# Side-chain swaps in a nanobody against a tRNA-binding domain

The target was the tRNA-binding domain of the phenylalanine–tRNA ligase beta subunit from Syntrophus aciditrophicus.

Target sequence: GPSFSNVVVARIIALRRHPNADKLSLCEVTTGDETLPIVCGAPNIHVGDVVPLARIGAEIPGGYTIKRSKIRGELSEGMLCSEEELGIGEDTTGVMILPPNLPLGEDLA

Starting nanobody (VHH), numbered sequentially along the chain: QVQLVESGGGLVQAGGSLRLSCAASGFTSIIRATYWYRQAPGKEREWVAAIIRFGGITEYADSVKGRFTISRDNAKNTVYLQMNSLKPEDTAVYYCYVNEDDEYWGQGTQVTVSA

The two are predicted to dock like this:
Amino acid sequence: GPSFSNVVVARIIALRRHPNADKLSLCEVTTGDETLPIVCGAPNIHVGDVVPLARIGAEIPGGYTIKRSKIRGELSEGMLCSEEELGIGEDTTGVMILPPNLPLGEDLA
Amino acid sequence: QVQLVESGGGLVQAGGSLRLSCAASGFTSIIRATYWYRQAPGKEREWVAAIIRFGGITEYADSVKGRFTISRDNAKNTVYLQMNSLKPEDTAVYYCYVNEDDEYWGQGTQVTVSA
């Protein structure tokens, strides 16, 4: 079976620079049913990208659980994942960009 | 029990180096960001450096850029602060800090830099 759980298809609908950290972005990410604030440091993301979102409570390779986090003073209610973080590839250059036609909210596991 | 434990502080002459460690234990969650703060006598606690687990991002306060390096050993669940070219104004208690659901502070380690 898959090595992760509670990772869903999501779309980035807004991006802005983190007020306290030049290398971080504040993302608004939609699963179709809800919009969540996510702090992300990947250099490769743009508004409109479809991405894997590990929701709060997600389990990812290494036995880790995703919890709500406050990163440089900004709330993050999940994590955008790379191929390496999901254990499905070795790409470390940034967040995995998914085909744009995937249904929002679809469980990737 | 969730714990952060700092070590590696001490007395050093100006221009010297120290390496601080922050060992995390009892966390079942991924720690996405770890921070170093410091507090000098009579001053407010101030941010020094941060390391963000995914993306490999490090950030530094202007006063320490180029002299301090933050790094992480995931196998040991430990974050390090390498402090080079130390100045008397770096004298402080250094704390590590994590915010994953709750805020967690270490007990601190004293760094004293003599002229």

All structures and effects on binding were computed, not measured, and reflect how a prediction model judged each interface.

1. T34M changed a CDR1 threonine of the binder that had no consistent contact with the target. Predicted binding under T34M was severely impaired, and the starting design remained the parent sequence. The variant could not be placed on the target with confidence, and the contacts did not explain why.

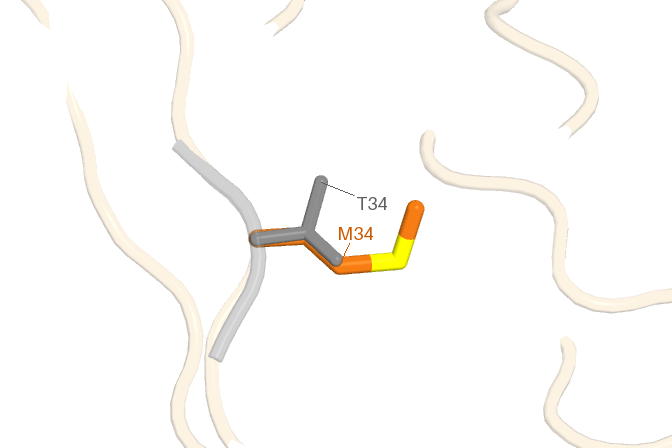
Close-up of T34M with the old side chain gray and the new one orange; target residues, blue in close-ups, were too distant to draw here. Here and below, any dashes link polar atoms that lie close in one sampled model; a bond that most other predictions lack is treated as absent in the text.

2. N99G removed the side chain of a CDR3 asparagine that lay against target K70 and hydrogen-bonded through its backbone to target S69 and K70. In the modelled complex, N99G was an affinity-reducing change. G99 only grazed those residues. Binder R32 also traded its hydrogen bond to the target K67 backbone for one to S76 and met I71. Glycine's flexibility probably loosened a backbone that needed to stay aligned with the target strand.

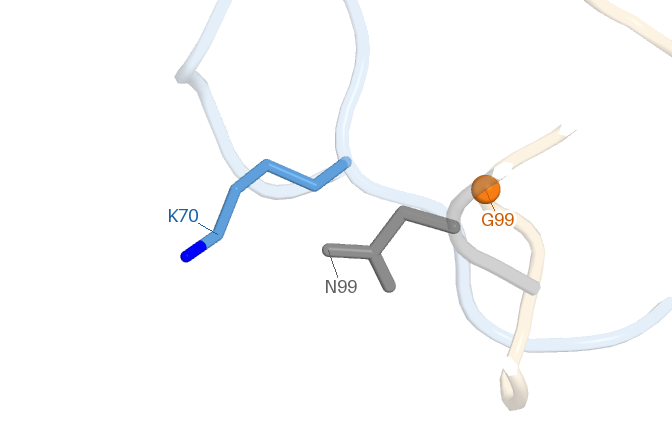
N99G beside target K70.

3. F54I put a branched aliphatic side chain in place of a CDR2 phenylalanine that rested against E85, in a target helix. Predicted affinity for the variant went down. No reliable binding mode emerged. Isoleucine branches close to the backbone and has no polar group, so it may have suited this site in neither shape nor chemistry.

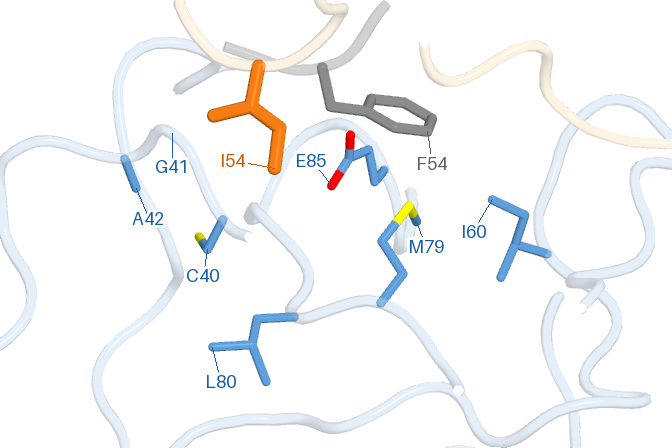
F54I among target residues including C40, G41, M79 and E85.

4. N99Y placed an aromatic ring at the CDR3 position where asparagine made backbone hydrogen bonds to target S69 and K70. Computed against the parent sequence, the outcome was about flat for binding, and the swap was not kept. Y99 preserved those bonds and added packing with target S69 and L75. Binder I52 met target I71, and binder D101 gained a hydrogen bond to the target R68 backbone. Together with N99G, this suggested that backbone geometry mattered more here than extra side-chain surface.

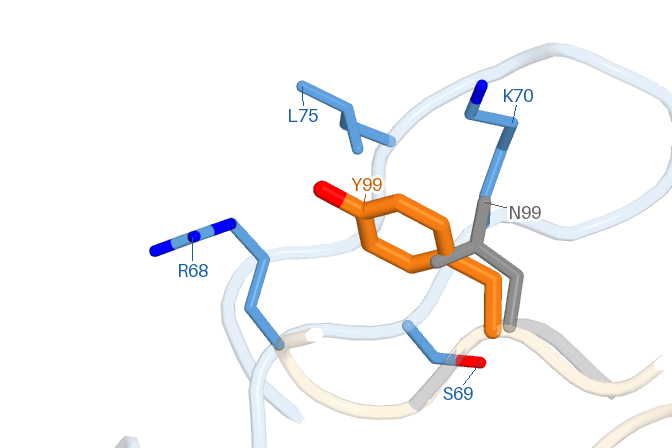
N99Y with target R68, S69, K70 and L75.

5. I52L moved the branch point of a CDR2 isoleucine that lightly brushed target I71. Modelled binding under I52L was impaired. The variant's position on the target was uncertain. So faint an original contact did not explain the loss, though isoleucine's shape may have helped organize CDR2.

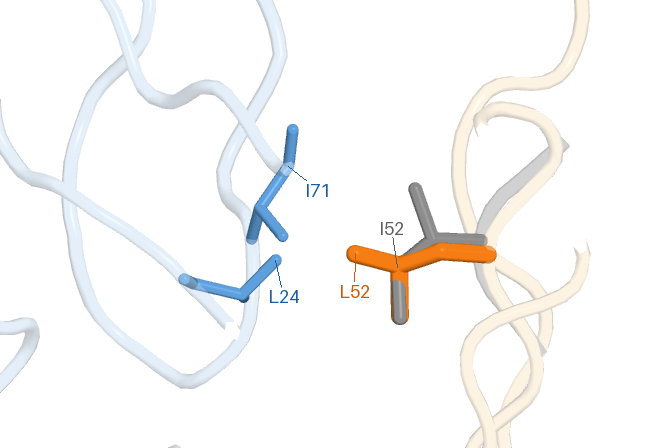
I52L near target L24 and I71.

6. Y35W enlarged a CDR1 tyrosine that leaned on target R72 and hydrogen-bonded to the backbone of target K70 and R72. For the complex, this was predicted to be a strongly affinity-reducing change. No dependable arrangement was found. Tryptophan's larger double ring may have crowded the target around R72.

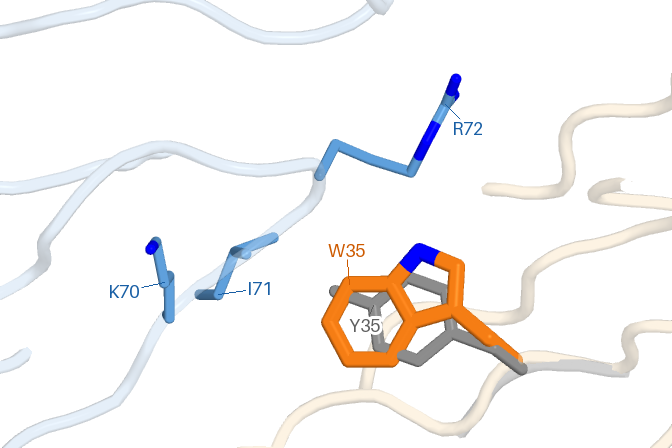
Y35W laid onto the parent sequence's pose, with target K70, I71 and R72.

7. Y35L exchanged the same tyrosine, with its hydrogen bonds to the target K70 and R72 backbone, for a smaller, nonpolar residue. Predicted affinity fell. The complex was too uncertain to assign contacts. Leucine perhaps left a greasy surface facing backbone groups that needed a polar partner or water.

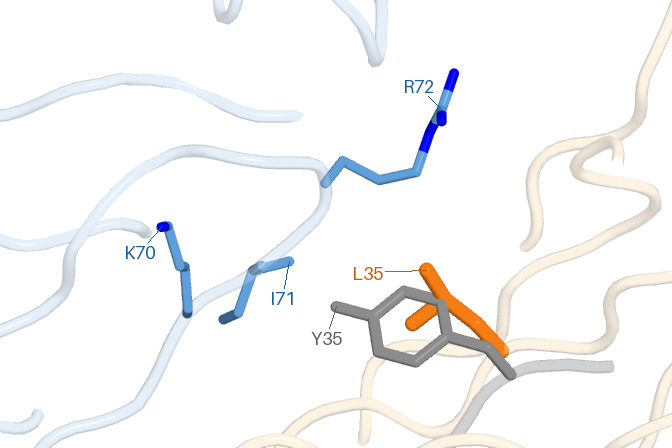
Y35L facing target K70, I71 and R72.

8. T28P introduced proline at a CDR1 threonine that skimmed target G63, Y64, T65 and K67. Against the parent sequence, the computed outcome was strongly negative for binding. The variant found no well-defined seat on the target. Proline restricts the backbone and lacks an amide hydrogen, either of which could have hindered CDR1 from lining up along the target strand at T65.

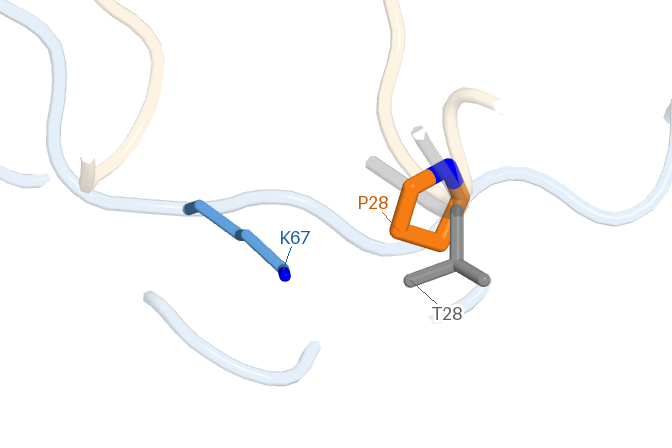
T28P next to target K67.

9. I57R put a long, positive side chain where a CDR2 isoleucine nestled against target K23 and G41. Binding under I57R was predicted to be impaired. No trustworthy set of new contacts resulted. The swap likely gave up compact hydrophobic packing while bringing a like charge toward the target lysine.

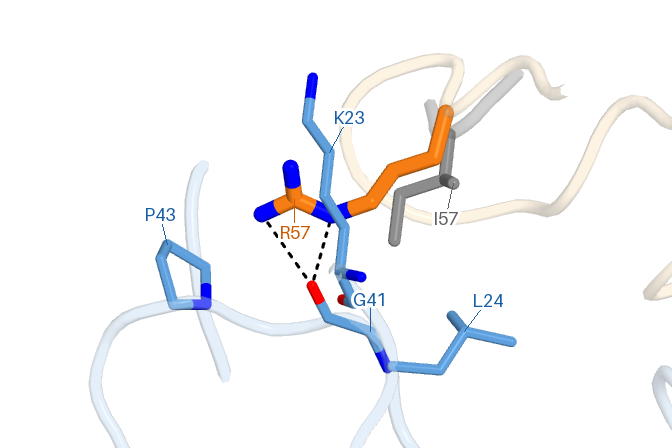
I57R with target K23, L24, G41 and P43.

10. E59R reversed the charge of a CDR2 glutamate that touched A21 in a target loop. In the modelled complex, this change reduced affinity sharply. The binder could not be positioned reliably. With target K23 and R72 nearby, an acidic residue probably complemented this patch, whereas arginine would have been repelled.

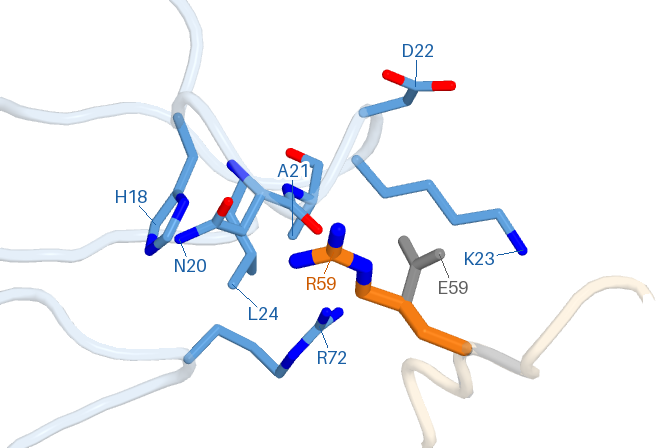
E59R laid onto the parent sequence's pose, with target residues including A21, D22, K23 and R72.

11. F54S replaced the CDR2 ring that sat against target E85 with a small hydroxyl-bearing side chain. Predicted affinity went up, and the variant became the parent sequence. S54 fitted against target C40 and hydrogen-bonded to the G41 backbone. Binder R53 formed a salt bridge with target E85, while binder R32 and I52 closed onto target I71. Serine appeared to supply a polar anchor of its own while clearing the way for the neighboring arginine to reach the glutamate.

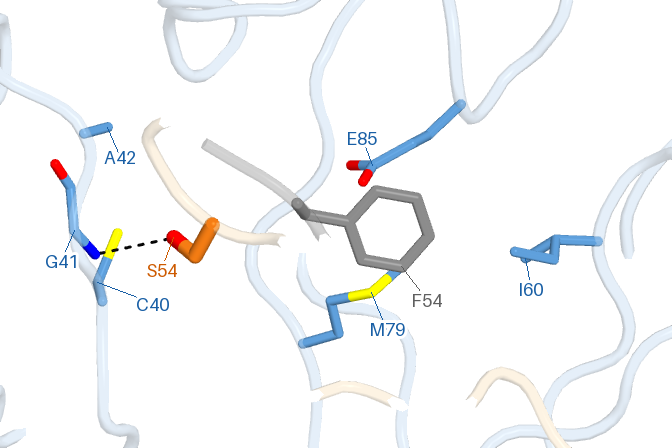
F54S among target residues including C40, G41, A42 and E85.

12. S29D added a negative charge at a CDR1 serine that lay against target K67. Computed against the new parent sequence, the result was strongly negative for binding. No convincing complex was obtained, although aspartate beside lysine might have been expected to pair well. The contacts left this unexplained; one possibility was that the carboxylate had to shed water without reaching a partner.

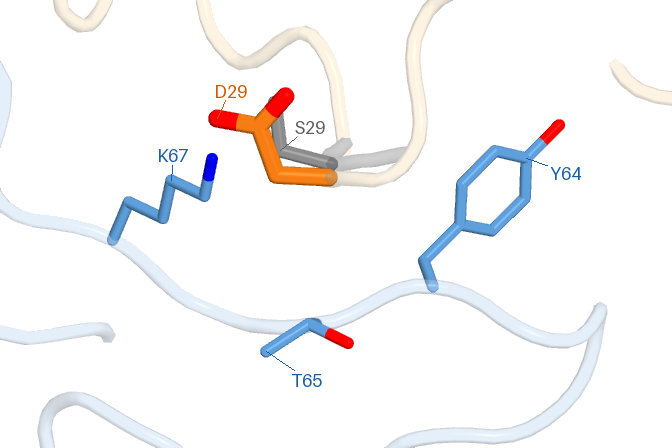
S29D alongside target Y64, T65 and K67.

13. S54R lengthened the CDR2 residue that touched target C40 and hydrogen-bonded to the G41 backbone. Predicted binding under S54R was greatly impaired. R54 instead made a salt bridge with target E85 and a hydrogen bond to the L80 backbone. Meanwhile, binder I30 lost its backbone bond to target T65, and binder R32 and I52 came away from target I71. Accommodating arginine probably displaced the binder enough to outweigh the new polar contacts.

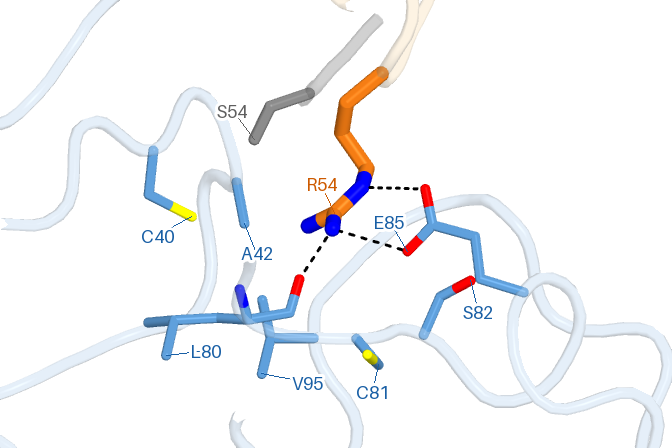
S54R with target residues including C40, A42, L80 and E85.

14. S54G stripped away the CDR2 side chain that met target C40 and the G41 backbone. For the complex, this was a strongly affinity-reducing change in the prediction. The binding mode became uncertain. Small size alone was apparently insufficient: glycine lacked the hydroxyl and may also have made the loop too mobile.

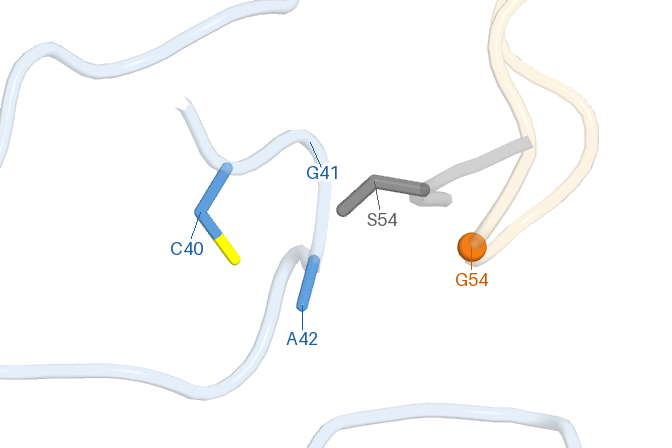
S54G beside target C40, G41 and A42.

15. S54T added a methyl group to the same serine, retaining the kind of hydroxyl that had bonded to the target G41 backbone beside C40. Predicted affinity dropped steeply. T54 made only glancing contact with target C40, G41, A42, L80, E85 and V95, and the hydrogen bond was gone. Binder R32 and I52 again lost their packing with target I71. Threonine branches next to the backbone, as isoleucine does, which likely kept its hydroxyl from settling where serine's had.

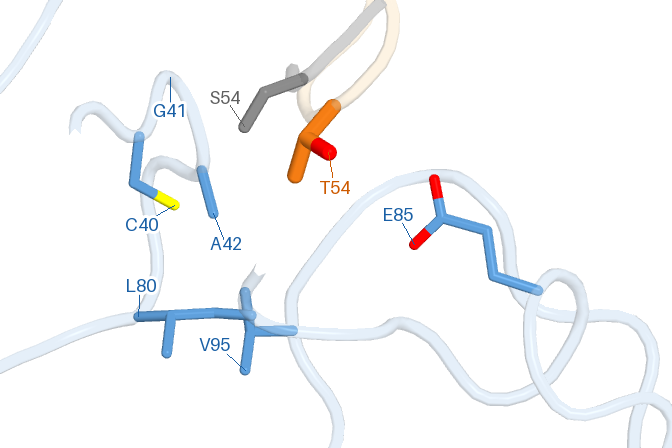
S54T among target C40, G41, A42, L80, E85 and V95.

16. Y35N substituted a short amide for the CDR1 tyrosine that pressed against target R72 and hydrogen-bonded to the K70 and R72 backbone. Computed against the parent sequence, the outcome was positive for binding, and Y35N/F54S was carried forward. N35 scarcely reached target R72, and binder I30 lost its backbone bond to target T65, so the contacts did not account for the gain. Given the tryptophan and leucine results, a small polar residue may have relieved crowding without presenting a greasy surface, although those swaps were made before F54S.

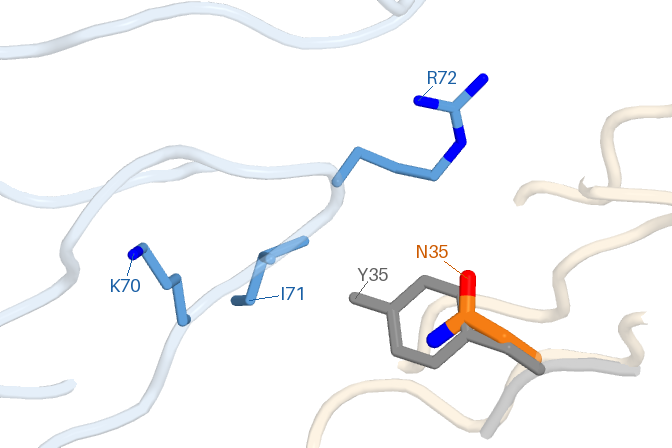
Y35N with target K70, I71 and R72.

17. R32Q shortened and neutralized a CDR1 arginine that hydrogen-bonded to the backbone of target K67 and G78 and lay across I71 and M79. Predicted binding under R32Q was improved, and the swap joined the parent sequence. Q32 rested against target S69, while binder I30 recovered its backbone bond to target T65 and gained contact with I66. Glutamine probably let CDR1 sit closer to that strand, and removing a positive charge near target K67, R68 and K70 may also have helped.

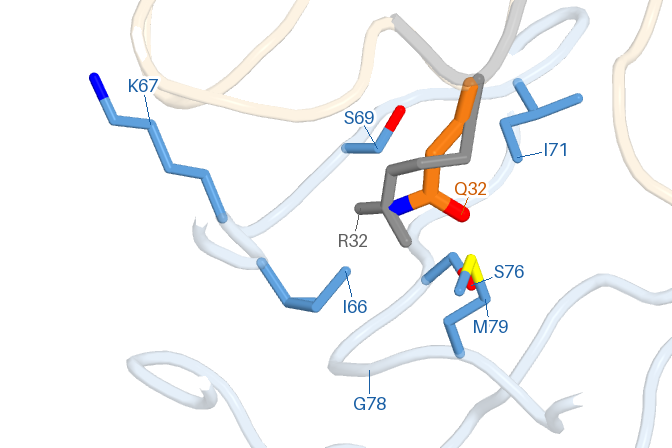
R32Q among target residues including I66, K67, S69, I71, G78 and M79.

18. G55W placed a large ring at a CDR2 glycine that had only slight contact with target G41 and A42. In the modelled complex, G55W was an affinity-reducing change, and it was not kept. W55 spread over target G41, A42, P43, T93, G94 and V95 and hydrogen-bonded to the T92 backbone. Binder I30, Q32 and S54 gained contacts with target M79, S69 and E85, respectively. However, binder I52, R53 and S54 lost their respective packing against target I71, E85 and C40. The added surface seemed to come at the cost of CDR2's existing fit.

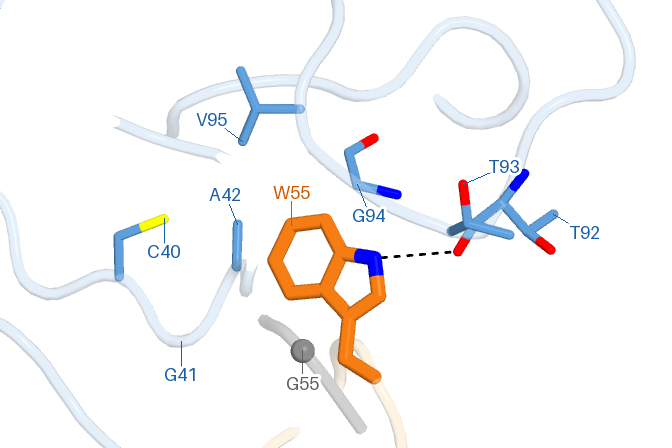
G55W with target residues including G41, A42, T92, T93 and V95.

The best design overall was R32Q/Y35N/F54S, with a confidently modelled interface and far better predicted binding than the starting nanobody.

Final sequence: QVQLVESGGGLVQAGGSLRLSCAASGFTSIIQATNWYRQAPGKEREWVAAIIRSGGITEYADSVKGRFTISRDNAKNTVYLQMNSLKPEDTAVYYCYVNEDDEYWGQGTQVTVSA

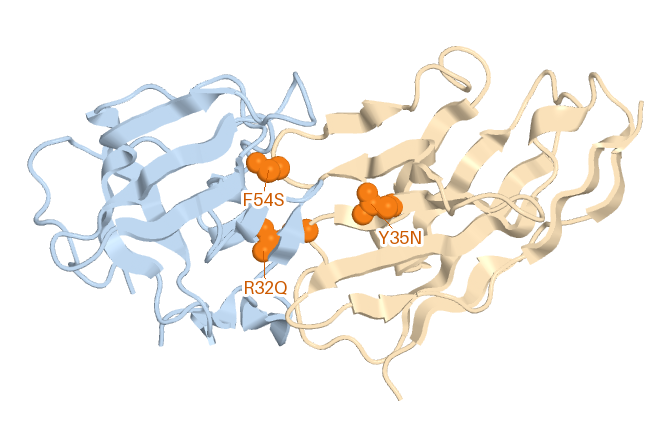
The whole final complex, with the target pale blue, the binder pale orange and the side chains changed by R32Q/Y35N/F54S as orange spheres.

The predictions favored a binder that paired its backbone with the target stretch from T65 to K70. In the final complex, binder T28 and I30 bonded to target T65, binder D101 to target R68, and binder N99 to target K70. Position 99 accepted asparagine or tyrosine. Hydrophobic support came from binder I30 against target I60, Y64 and I66, binder A33 and I52 against target I71, binder I57 against target K23, L24 and G41, and framework W47 against target R72.

In CDR2, the favored arrangement was serine at 54, bonded to the target G41 backbone, with binder R53 opposite target E85 and binder E59 opposite target R72. In CDR1, the neutral amides Q32 and N35 were preferred to larger residues that made more direct contact.

The predictions argued against glycine at binder positions 54 and 99, proline at 28, aspartate at 29, methionine at 34, leucine at 52, and arginine at 57 or 59. They also disfavored leucine or tryptophan at 35, bulky or branched residues at 54, and tryptophan at 55. On this target, preserving the fit of the loops appeared to matter more than adding contacts.